Interviewer: A tyrosine sits in one of this site's loops, with several nanobody residues gathered around it. The target is a GFA family protein from Hyphomonadaceae, possibly just one domain of it.

Target sequence: MKTFTGGCQCGAVRYEVDGPLHFSAICHCPSCRKSAGAPMVGWVMFEQARLRCDRKGVTGFASSDGVMRSFCATCGTSLFFEADYLPGLVDITAESLDAPYPEVLPQAQIWTAHETESVKALAGMARFEALPPQS

Starting nanobody: QVQLVESGGGLVQAGGSLRLSCAASGSLGDVVNMGWYRQAPGKERELVAAIILYIGLTYYADSVKGRFTISRDNAKNTVYLQMNSLKPEDTAVYYCAAVDHINGKRYWGQGTQVTVSS

What are we looking at?

Designer: That tyrosine is the target's Y85, followed by L86 and P87. The site also includes H22, F23 and L89 on strands, and W111 in a loop. All structures and outcomes here are computed, with nothing measured in a lab. Numbering runs sequentially along each chain.

Interviewer: The first step is I52->R + V99->W. What do those binder residues touch?

Designer: I52 in CDR2 rests on target L86, and V99 in CDR3 on Y85. Predicted binding is about the same, so the start remains the baseline. R52 still meets L86. W99 reaches target S64, D65 and V67 and hydrogen-bonds to Y85, but binder H101 loses its own bond to Y85, perhaps cancelling any gain.

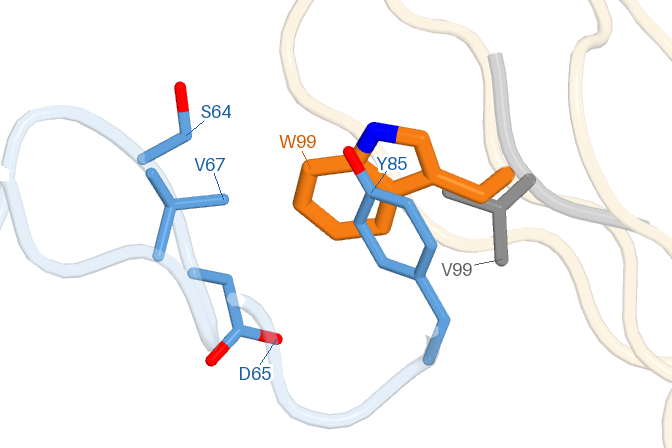
V99->W near target S64, D65, V67 and Y85, with the old side chain gray, the new one orange and target residues blue. The close-ups each come from a single predicted structure, whose polar contacts are dashed; the description keeps to bonds found in a majority of the models.

Interviewer: What about H101->P?

Designer: Besides bonding to Y85, this CDR3 histidine lies against target C29, F81 and W111. The modelled interaction gets stronger, and this becomes the baseline. Proline touches only Y85, so extra contact is not the explanation. Its ring restricts the backbone and may hold the loop in a useful shape.

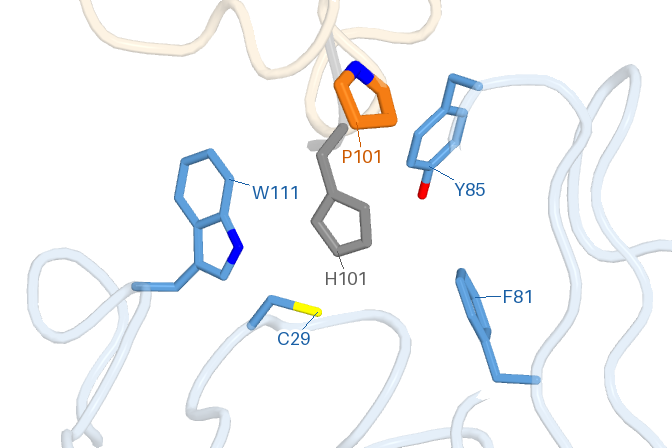
H101->P with target C29, F81, Y85 and W111.

Interviewer: And D30->N + G104->D?

Designer: D30 in CDR1 leans on target W111, while G104 in CDR3 has no consistent partner. The pair is predicted to stabilize the complex, and both carry forward. N30 stays on W111, and D104 grazes target S64 and D65. A neutral amide may suit the aromatic ring better than a charge, but neither mutation is isolated.

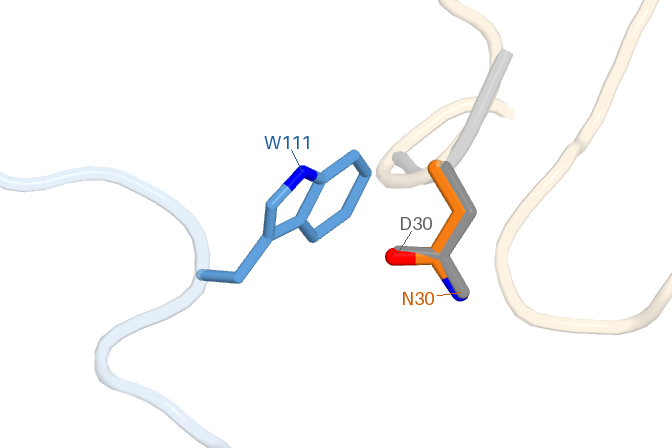
D30->N beside target W111.

Interviewer: Next comes G29->S + N33->T, both in CDR1.

Designer: G29 makes no lasting contact, whereas N33 sits against target Y85 and hydrogen-bonds to its backbone. The result is a better predicted binder and the new baseline. S29 remains unengaged, and T33 keeps both interactions. Threonine's branched side chain might fit more snugly, or serine might steady the loop; the contacts cannot tell us.

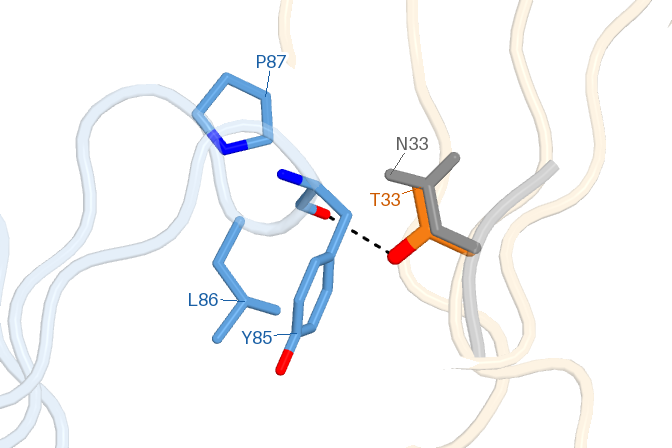
N33->T with target Y85, L86 and P87.

Interviewer: How does T33->P + D104->E fare?

Designer: T33 holds Y85, and D104 only brushes target S64 and D65. The modelled interaction gets far weaker, so both are dropped. The nanobody shifts, P33 loses Y85, and binder V32 leaves Y85 and W111. E104 gains hydrogen bonds to target S31, S63 and S64 and a salt bridge to R69, without rescuing it. Proline cannot donate a hydrogen bond, which plausibly contributes.

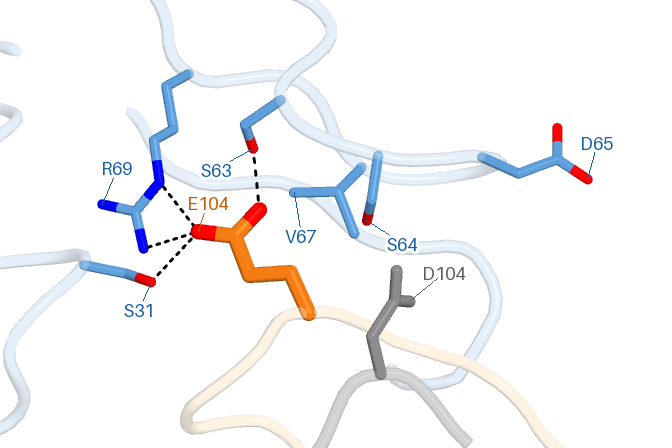
D104->E with target S31, S63, S64 and R69.

Interviewer: And T33->S + V99->Q?

Designer: Both old side chains press on target Y85. This variant is less likely to bind, by the model, and is set aside. S33 keeps the backbone bond but loses the packing, while Q99 still touches Y85. The missing methyl group or the more polar glutamine could be responsible.

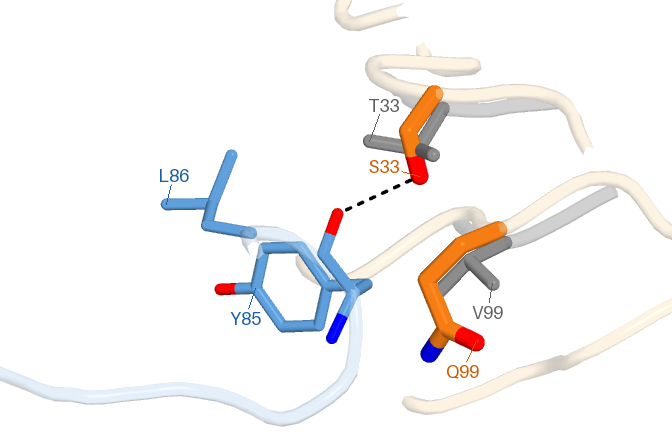
T33->S + V99->Q beside target Y85 and L86.

Interviewer: What happens with L57->F + R106->E?

Designer: L57 in CDR2 contacts target H22 and L89. R106 in CDR3 forms a salt bridge with D84 and bonds to the backbone of D65. Predicted binding hardly moves, and the baseline stays. F57 keeps its partners and adds target E47, while E106 disengages. Either the salt bridge matters little or gains elsewhere offset it.

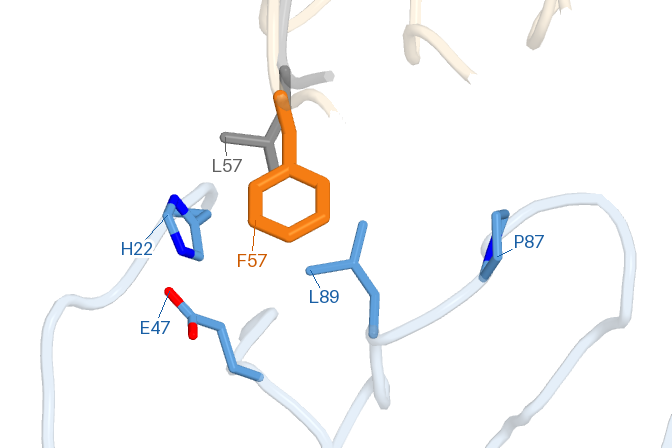
L57->F with target H22, E47 and L89.

Interviewer: Now N30->D + I52->Y.

Designer: N30 rests on target W111, and I52 on L86. This is a poorer predicted binder, so neither is kept. Both new residues retain those partners, leaving the cause unclear. The returning charge beside W111 may be unfavorable, or tyrosine may fit awkwardly against L86.

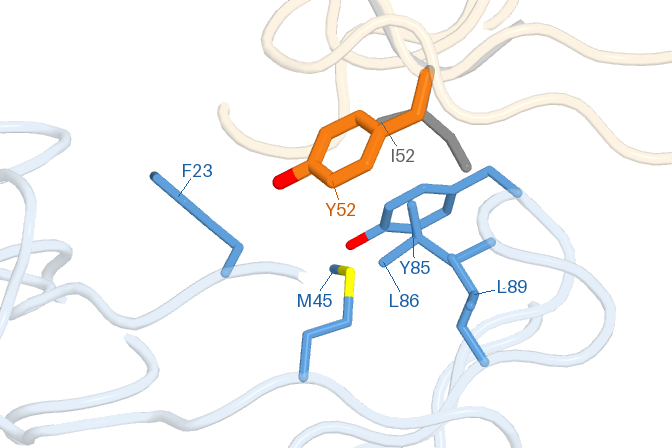
I52->Y with target F23, M45, L86 and L89.

Interviewer: What of T33->W + R106->L?

Designer: T33 engages target Y85, and R106 links to D65 and D84. The pair is predicted to destabilize the complex severely and is discarded. L106 loses those links, while W33 still packs and bonds at Y85. Since the earlier loss of R106 is tolerated, I suspect tryptophan's bulk, though the contacts don't establish that.

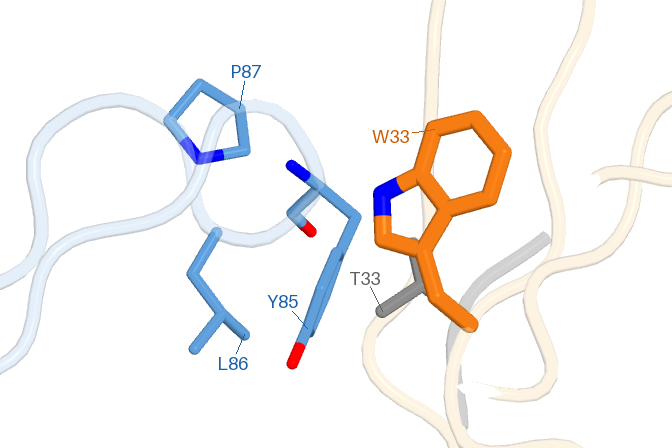
T33->W with target Y85, L86 and P87.

Interviewer: And Y59->F alone?

Designer: This CDR2 tyrosine lies against target P87. The modelled interaction is essentially unchanged, so Y59 stays. Phenylalanine makes the same contact, suggesting the hydroxyl adds little.

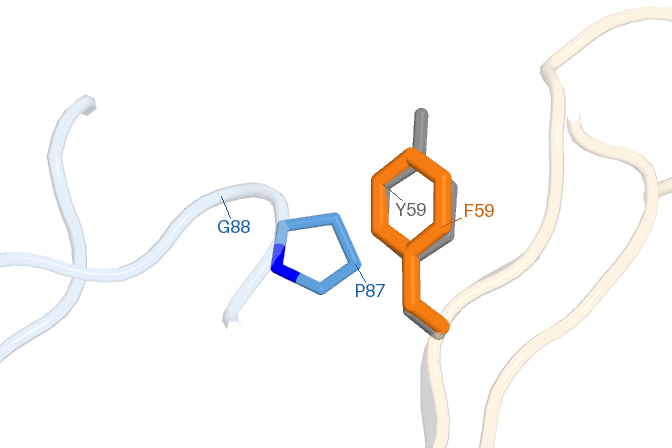
Y59->F beside target P87 and G88.

Interviewer: Then Y59->M?

Designer: It replaces the same ring on P87. The modelled interaction gets weaker, and the baseline holds. Methionine still reaches P87, but aromatic faces stack well on proline, and a flexible chain probably substitutes poorly.

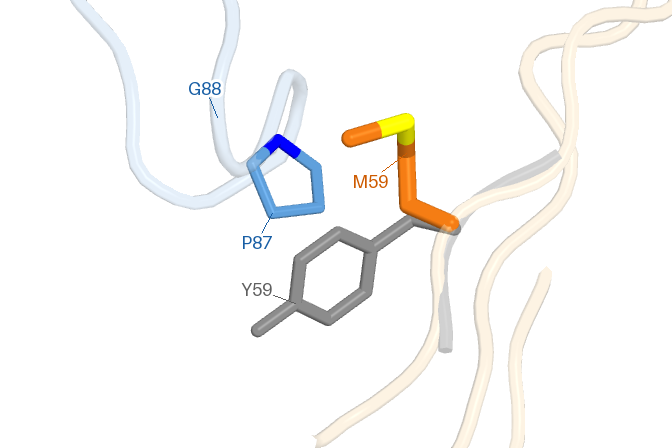
Y59->M beside target P87 and G88.

Interviewer: What does R106->K do?

Designer: It swaps out the arginine that links to target D65 and D84. Predicted binding stays about level, and R106 remains. Lysine keeps the charge but finds no stable partner, so those links appear dispensable.

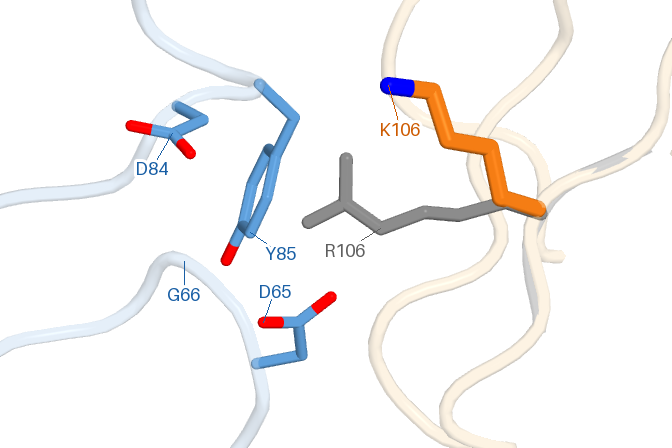
R106->K with target D65, D84 and Y85.

Interviewer: And P101->M?

Designer: P101 sits against target Y85. With methionine, the nanobody is less likely to bind, by the model, so proline stays. M101 trades Y85 for target C29 and W111, which the original histidine also touches. Reaching them seems less useful than proline's shape.

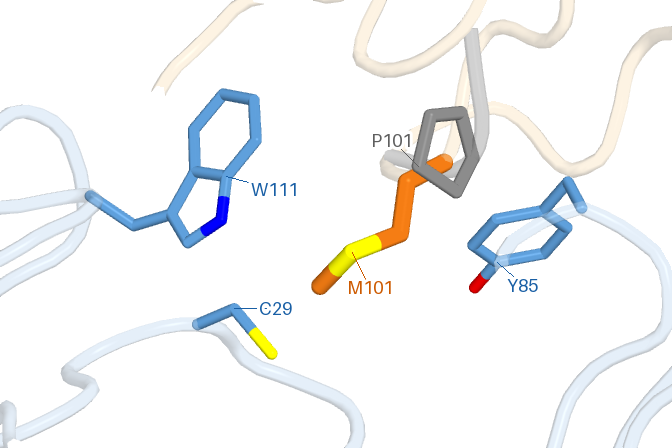
P101->M with target C29, Y85 and W111.

Interviewer: How about L57->N + P101->F?

Designer: L57 packs against target H22 and L89, and P101 against Y85. The mutations are predicted to destabilize the complex and are not retained. N57 hydrogen-bonds to H22 but gives up the packing, and F101 moves onto target C29, F81 and W111. That echoes the methionine result, though either mutation could contribute.

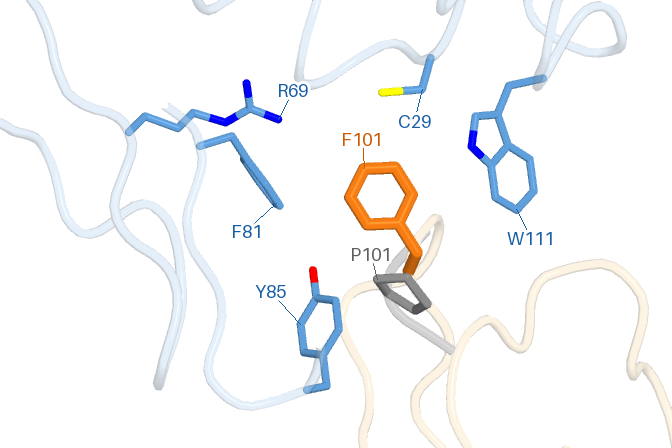
P101->F with target C29, F81, Y85 and W111.

Interviewer: And T33->L + Y54->I?

Designer: T33 holds target Y85, and Y54 in CDR2 meets F23. The outcome is a poorer predicted binder, leaving the baseline in place. L33 touches Y85 and P87 but cannot make threonine's side-chain hydrogen bond, and I54 stays on F23 without an aromatic ring. Either loss might matter.

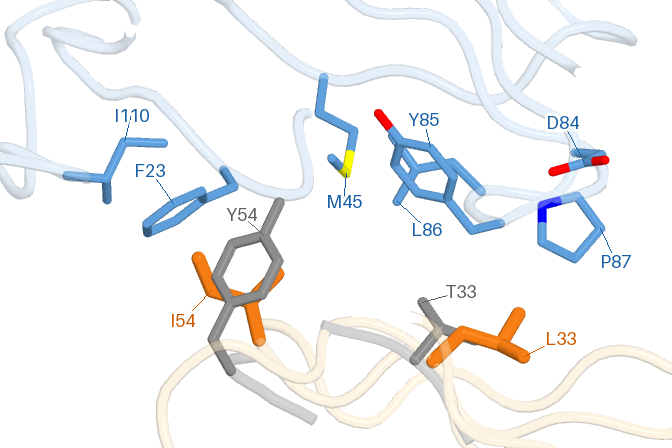
T33->L + Y54->I with target F23, Y85 and P87.

Interviewer: Which design comes out best overall?

Designer: The one carrying G29->S + D30->N + N33->T + H101->P + G104->D. It is a far better predicted binder than the start, and the model is confident in its interface.

Final nanobody: QVQLVESGGGLVQAGGSLRLSCAASGSLSNVVTMGWYRQAPGKERELVAAIILYIGLTYYADSVKGRFTISRDNAKNTVYLQMNSLKPEDTAVYYCAAVDPINDKRYWGQGTQVTVSS

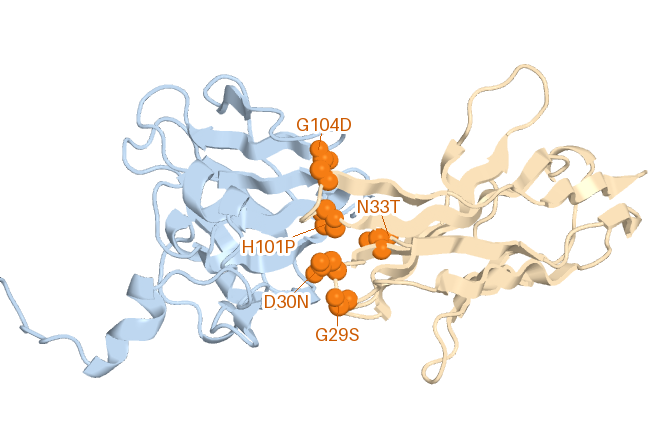
The final complex, with the target pale blue, the binder pale orange and side chains that differ from the start as orange spheres.

Interviewer: So what does this target want from a binder?

Designer: The predictions favor surrounding target Y85 with compact side chains: binder V32, T33, V99 and P101. Position 33 seems to need a small residue that both packs and bonds to the Y85 backbone, although every replacement there comes paired with another mutation. Proline is preferred at 101, and an aromatic ring at 59 against target P87.

Binder I52, Y54, I55 and L57 cover the largely hydrophobic patch of target F23, M45, L86 and L89, while N30 and I102 meet W111, with a neutral residue tentatively favored at 30. The salt bridge from binder 106 looks optional. The predictions argue against proline or bulk at 33, larger side chains at 101, methionine at 59, and assuming that more contacts mean tighter binding.